# Editing a minibinder against a Lachnospiraceae HEPN domain protein

The target is a HEPN domain-containing protein from Lachnospiraceae.

Target sequence: MALETYLDFAENDYKFFMINYRNHVIANAMGAAAQGICEKYMKHLISEYMNPETKEELAKKQATLRTHSLNRLSKYIMNDMEMPIPEETRAAMGIIDGFYFSTRYPGDDSIEINEEDLRHCEKAISGCRDFTMEYVKKKEKERTIHESRSKRDSRQQR

Starting binder sequence: SNFKRGNYTPAELRQIKLAGFKVAQLIIESGGKLDAEDKRDIADVLKKDFGKDADLLIEVLRKAGKKNKILRKYLETHEDDLVKAIKKVVEESQ

Computed backbone of the complex, before any changes:
Amino acid sequence: MALETYLDFAENDYKFFMINYRNHVIANAMGAAAQGICEKYMKHLISEYMNPETKEELAKKQATLRTHSLNRLSKYIMNDMEMPIPEETRAAMGIIDGFYFSTRYPGDDSIEINEEDLRHCEKAISGCRDFTMEYVKKKEKERTIHESRSKRDSRQQR
Amino acid sequence: SNFKRGNYTPAELRQIKLAGFKVAQLIIESGGKLDAEDKRDIADVLKKDFGKDADLLIEVLRKAGKKNKILRKYLETHEDDLVKAIKKVVEESQ
């Protein structure tokens, strides 16, 4: 099955993370994966449901889709899209924000991911997945009902 | 420096290091040209995740700059201004 959306990629990576997490794999790659999963879930909401009306809004959306900062993504969703994110999930994402950089730009001061970090990662990705899926379900239900009513009612009434 | 690290627990040191990496990420993504929004995002990281030691955070950025050309060039020309901005944010958060 093709991976066509950020959500498809996020769900695929989520399965990878959870299998390894349940098997007690401790590695920096797990931290980078967890941040990436949160990025993809939030980028899905932005890419699919933010409809910019001005050049400035479009430029901000495009810039936001390029970030790896969980803070910038979450602020965009909450403020620009007016979609609340649970406080516990925001806190967990704040803790793991930066794991993408620390595992991609190695150096003497890189952070070695430990078991406590991975518990924060699991909390962040699970919370992020939950609020994302809730919003997707709501938004897709609204979209599908509207499209069906406008097109299929005409066709089916024949 | 090591001298300043003696006043922090291991958890506090990790928090300061993570704040430094978040700031580094924002500088790199800007291409080394911070606009007003970038500066606000950096300030938000500092208010949430940063302890009170601007010098330790700058040390983290200098070491990360050894591995990233954009960050290294930014620090070569803007480090003093960045230190002042970080200290101001910390003082205003108290």

All structures and binding effects described here were computed, not measured.

## R14G, L18I, D49Y and K63I

In the starting binder, Arg14 and Lys63 formed salt bridges with the target's Asp117 and Asp109, respectively. Leu18 lay against target Phe99 and Ile111, while Asp49 had no lasting contact.

Following these edits, the complex was predicted to be less stable, and the starting design remained the current lead. The mutant could not be placed reliably on the target. Removing positive charges that faced acidic residues may explain this.

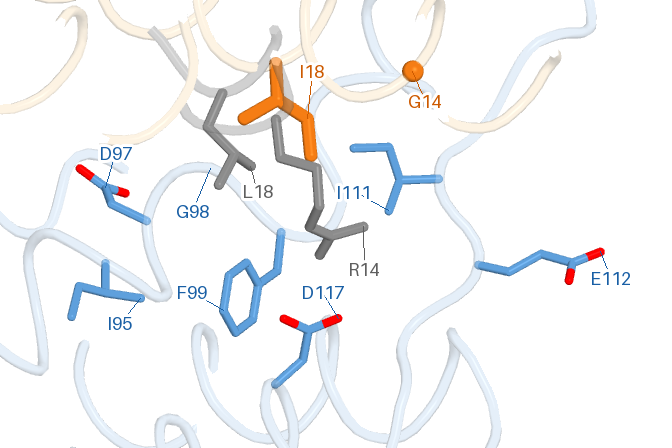
L18I and R14G near target Phe99, Ile111 and Asp117, with old side chains gray, new ones orange and target residues blue. Each close-up shows one of several predicted models, with close polar atoms joined by dashes; only those that persist from model to model count as bonds in the text.

## F21A and K22Q

On the binder's first helix, Phe21 rested against target Phe101 and Ser102. Lys22 touched target Asp97 and hydrogen-bonded to the Gly94 backbone.

Following F21A and K22Q, the binder was predicted to bind much more strongly, and this mutant became the current lead. Ala21 met target Gly98 and Phe101, and Gln22 hydrogen-bonded to the Asp97 backbone. Binder Lys17 and Gln25 gained hydrogen bonds to the backbones of target Ser110 and His68, respectively. Removing the bulky ring may have let the helix settle better, although neither edit was tested alone.

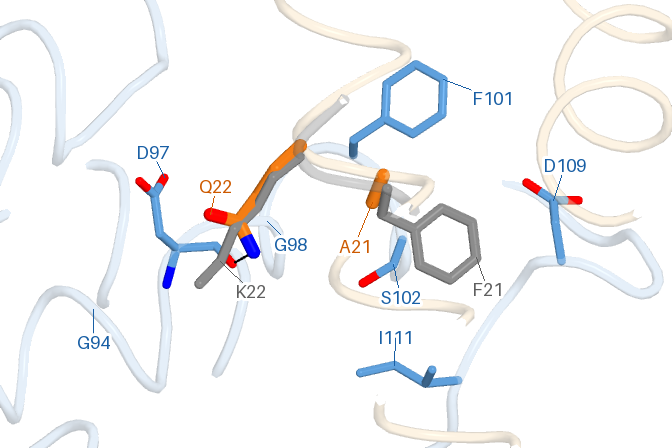
F21A and K22Q beside target Gly94, Asp97, Gly98 and Phe101.

## S1Y, Q22N, E29S and D41W

Binder Ser1 grazed target Asp108, and Gln22 bonded to the Asp97 backbone. Glu29 hydrogen-bonded to target Thr67 and the His68 backbone and paired with Arg72. Asp41, on the second helix, bridged target Arg72 and Lys75.

These changes hurt predicted binding badly and were dropped. No dependable binding arrangement emerged, plausibly because carboxylates serving the target's basic patch had been removed.

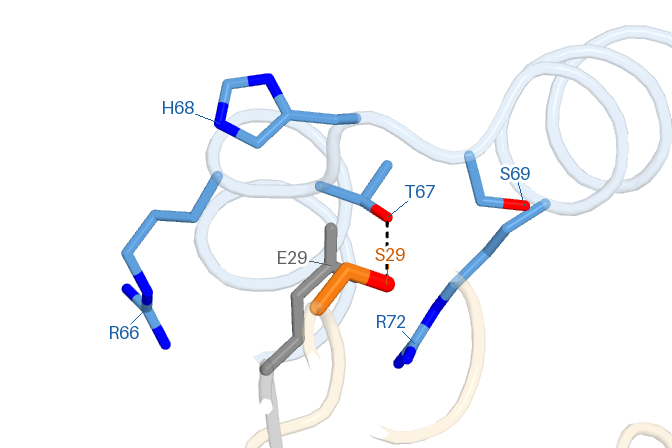
E29S near target Thr67, His68 and Arg72.

## N2K and Q25N

Asn2, in the binder's opening loop, only brushed target Asp108. Gln25 lay against target His68 and hydrogen-bonded to its backbone.

The pair was expected to improve binding, and both edits joined the current lead. Lys2 now rested against Asp108, where a positive charge could be welcome. The shorter Asn25 contacted target Phe101, while binder Ala21, Ala24 and Ile28 lost their packing with that ring. With gains and losses mixed, the contacts did not clearly explain the improvement.

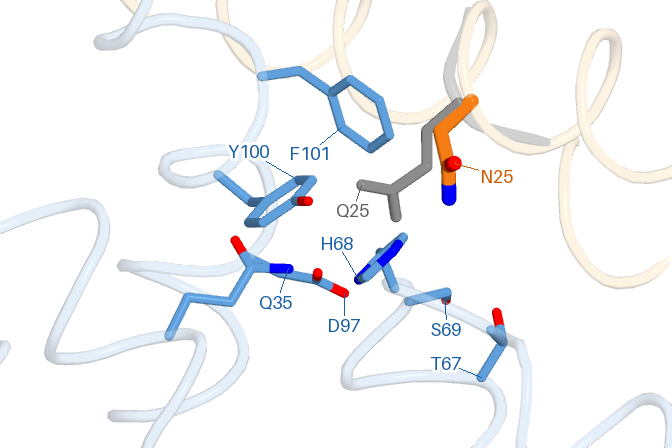
Q25N near target His68 and Phe101.

## R14E and D44G

Binder Arg14 lay along target Ile111, bonded to the Glu112 backbone and paired with Asp117. Asp44 hydrogen-bonded to target Asn71 and formed a salt bridge with Lys75.

Swapping in R14E and D44G left a far weaker predicted binder, so the current lead stood. The mutant's placement was uncertain. Glutamate would probably repel Asp117, while glycine offers Lys75 no charge and tends to loosen a helix.

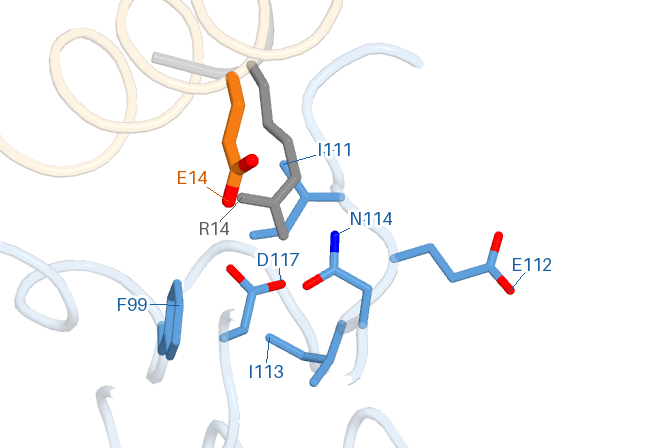
R14E near target Ile111, Glu112 and Asp117, with the mutant laid onto the earlier design's pose.

## E29Q, E37Y, D44S and V60L

Binder Glu29, Glu37 and Asp44 formed salt bridges with target Arg72, Lys60 and Lys75, respectively. Val60, on the third helix, skimmed target Asp109.

Following these edits, the modelled complex was much less stable, and none was kept. No trustworthy structure of it resulted. The replacements for the acids could still form hydrogen bonds, which suggested that the lost charge mattered.

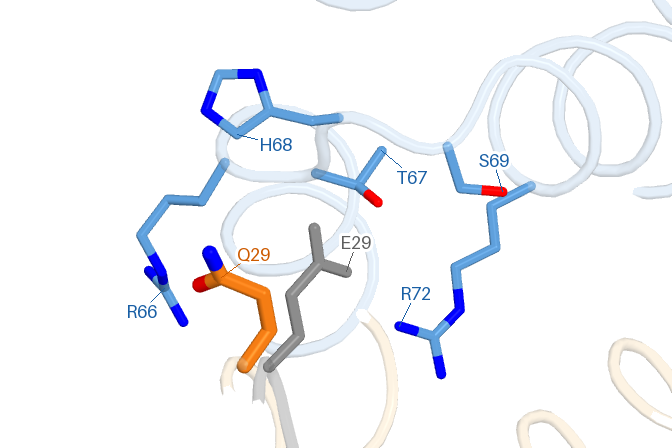
E29Q near target Thr67, His68 and Arg72, with the mutant laid onto the earlier design's pose.

## E29Q and K67Y

Binder Glu29 engaged target Thr67, His68 and Arg72. Lys67, on the third helix, bonded to the target's Pro106 backbone and paired with Asp109.

With E29Q and K67Y, the binder was predicted to bind far more weakly, and the current lead was retained. The mutant found no convincing position. Glutamine keeps nearly the shape of glutamate but cannot form a salt bridge, and tyrosine lacks lysine's charge, so either edit could have been responsible.

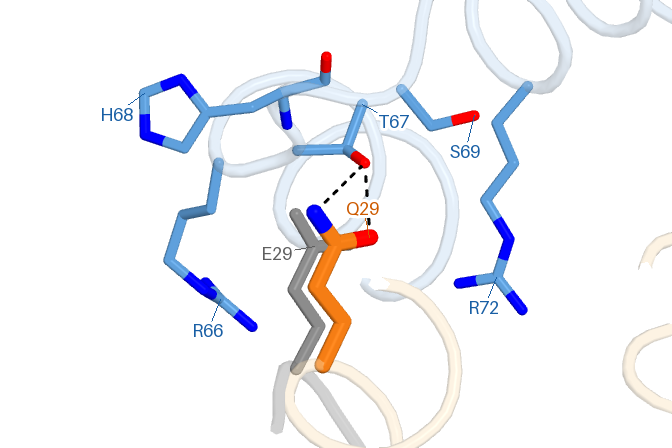
E29Q beside target Thr67, His68 and Arg72.

## L26I and A64G

Binder Leu26 leaned on target Arg72, and Ala64 made only slight contact with target Asp109.

These changes greatly hurt predicted binding and were discarded. Neither new residue held a consistent contact. Binder Glu29 lost its salt bridge to Arg72, although Glu37 gained one. Isoleucine branches closer to the backbone than leucine and may have supported Arg72 poorly, while glycine may have loosened the third helix.

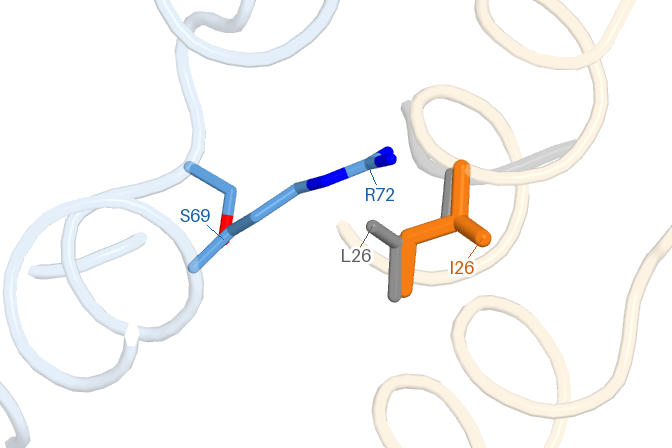
L26I near target Ser69 and Arg72.

## D41H and A64Q

Binder Asp41 sat against target Arg72 and paired with both it and Lys75. Ala64 lay at the fringe of target Asp109.

D41H and A64Q were expected to weaken binding sharply, leaving the current lead in place. The predicted placement was unreliable. Histidine, being mostly neutral, probably could not stand in for an acid between positive side chains, though Gln64 may also have contributed.

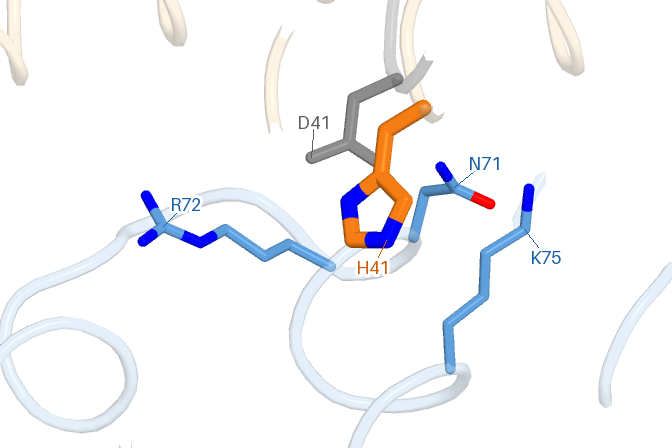
D41H near target Asn71, Arg72 and Lys75.

## A21L, E29H, D41P and K48R

Binder Ala21 lightly touched target Gly98, Phe101 and Ser102, and Lys48 grazed Gly94 and Asp97. Glu29 and Asp41 both paired with target Arg72.

Swapping in these residues gave a much weaker predicted binder, which was set aside. The binder shifted, bringing Leu21 against target Asp109 and His29 against Ser69 and Phe101. Pro41 and Arg48 held no stable contacts. Lost acids, added bulk at position 21 and a proline within a helix could each have displaced it.

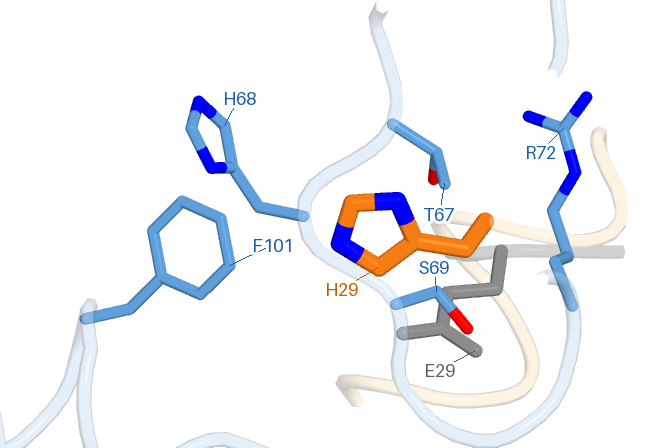
E29H near target Ser69, Arg72 and Phe101, with the old binder laid onto the new pose.

## R14A, E29T, E37Y and D41Q

Binder Arg14 paired with target Asp117, and Glu37 with target Lys60. Glu29 and Asp41 shared target Arg72, with Asp41 also reaching Lys75.

Following these edits, the computed complex was far less stable, and the current lead was unchanged. The mutant had no well-defined position. Every edit neutralized a salt-bridging residue, which probably eroded the charge match across the interface.

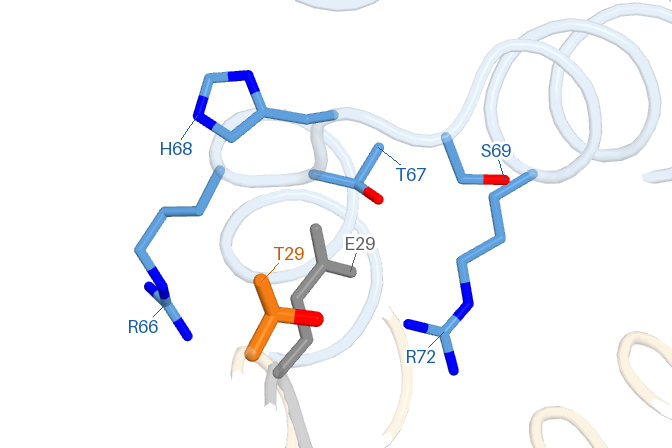
E29T near target Thr67, His68 and Arg72, with the mutant laid onto the earlier design's pose.

## K17R, Q22K, L26I and K63E

Binder Lys17 bonded to the backbones of target Asp108 and Ser110, and Gln22 to that of Asp97. Leu26 supported target Arg72, while Lys63 touched Asp109 and paired with Asp108.

This mutant was predicted to bind much more weakly and was not carried forward. Arg17 kept the backbone bonds and added a salt bridge to Asp108, and Lys22 bonded to the target's Gly94 backbone instead. However, Glu63 put negative charge near Asp109, and Ile26 scarcely reached Arg72. As in the earlier L26I mutant, binder Glu29 lost its bridge to Arg72. That loss and the repulsion likely outweighed any gain.

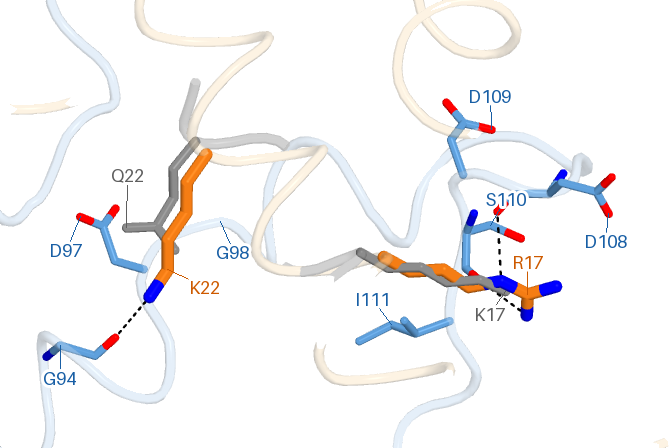
K17R and Q22K near target Gly94, Asp97, Asp108 and Ser110.

## F3Y, D41M, A64E and K67V

Binder Phe3 lay against target Asp108, and Ala64 brushed Asp109. Asp41 paired with target Arg72 and Lys75, and Lys67 with Asp109.

The changes hurt predicted binding severely and were dropped. No credible arrangement was found. Methionine and valine cannot form salt bridges, and Glu64 may have been repelled by the target's acidic loop.

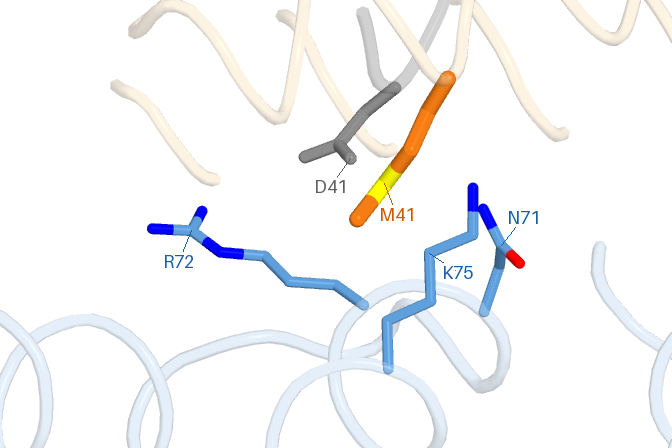
D41M beside target Asn71, Arg72 and Lys75.

## D44W and K67Q

Binder Asp44 engaged target Asn71 and Lys75, while Lys67 engaged the target's Pro106 backbone and Asp109.

D44W and K67Q were expected to weaken binding greatly, so the current lead stayed. Trp44 rested on Asn71 without aspartate's hydrogen bond or salt bridge, and Gln67 kept no regular contact. Tryptophan's added surface apparently did not compensate for the lost polar interactions.

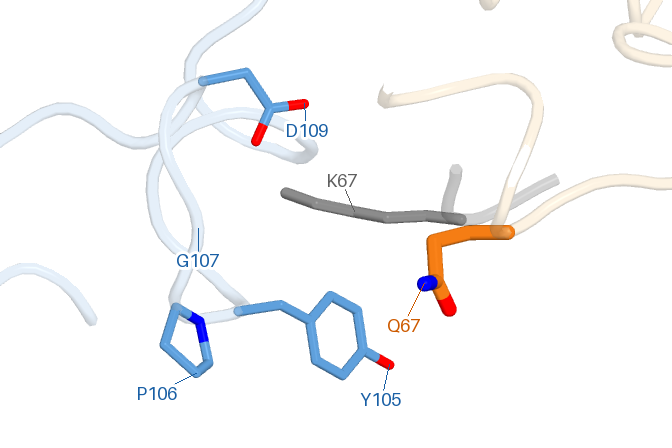
K67Q near target Pro106 and Asp109.

## L18I, E29R, D41V and K63I

Binder Leu18 nestled against target Gly98, Phe99 and Ile111. Glu29 and Asp41 paired with target Arg72, and Lys63 with Asp108.

Swapping in these residues produced a far weaker predicted binder, and none was retained. Its position could not be established. Arg29 would face another arginine, and the hydrophobic replacements at positions 41 and 63 removed complementary charges. These likely costs obscured any effect of L18I.

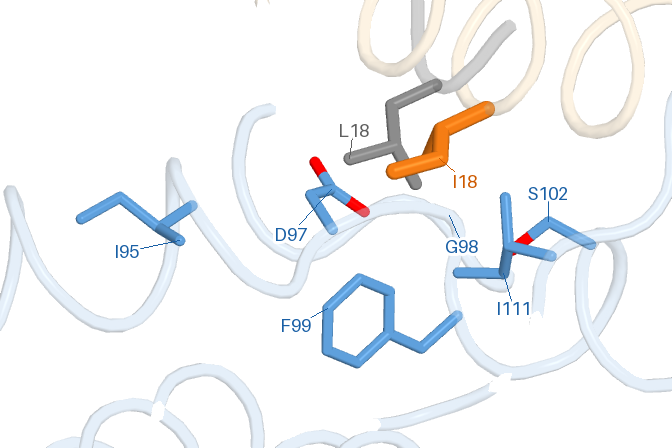
L18I near target Gly98, Phe99 and Ile111.

## R5K, T9S, I28V and V83L

Binder Arg5 and Thr9 sat in the opening loop, Ile28 on the first helix and Val83 on the fourth. None contacted the target consistently.

Following these edits, the complex was predicted to be more stable, and the mutant became the current lead. The new residues also made no lasting contact, but binder Gln22 gained packing against target Gly98. A subtle adjustment of the fold was possible, though the contacts left the improvement largely unexplained.

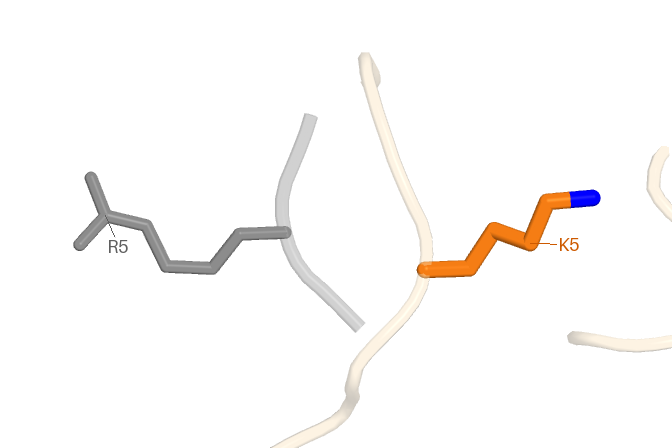
R5K, with the old binder laid onto the new pose and no target residue close enough to be drawn.

## The final design

The best design overall carried N2K, R5K, T9S, F21A, K22Q, Q25N, I28V and V83L. It had a confidently modelled interface and was predicted to bind far better than the starting design.

Final binder sequence: SKFKKGNYSPAELRQIKLAGAQVANLIVESGGKLDAEDKRDIADVLKKDFGKDADLLIEVLRKAGKKNKILRKYLETHEDDLLKAIKKVVEESQ

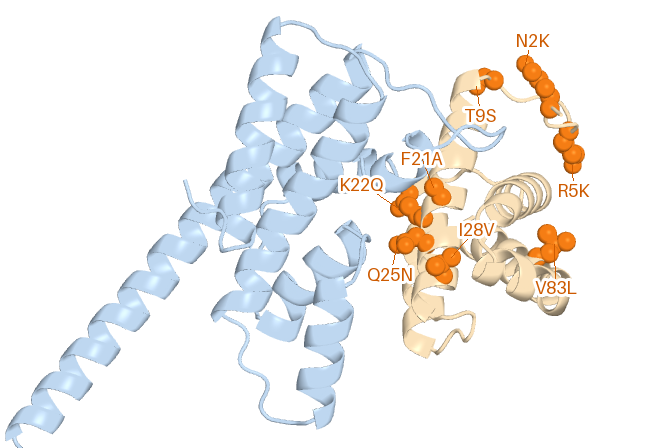
The whole final complex, with the target pale blue, the binder pale orange and side chains that differ from the start as orange spheres.

## What this target wants from a binder

The predictions favor acids facing the target's basic patch: binder Glu29, Asp38 and Asp41 around Arg72, Asp41 and Asp44 at Lys75, and Glu37 at Lys60. Every mutant that replaced Glu29, Asp41 or Asp44 fared far worse in the predictions, though each carried other edits too.

Facing the target's acidic residues, they favor positive side chains: binder Arg14 at Asp117, Lys63 and Lys67 at Asp108 and Asp109, and Lys17 against the neighboring loop backbone.

Along the binder's first helix, the modelled preference is for Leu18 against target Phe99 and Ile111, Leu26 against Arg72, and a small residue at position 21. Neutral amides suit position 22, by the target's Asp97 backbone, and position 25, by Phe101.

The predictions argue against neutralizing or reversing the paired charges. More tentatively, they disfavor bulk at position 21, isoleucine at 26, replacing Ala64, and glycine or proline within the binding helices.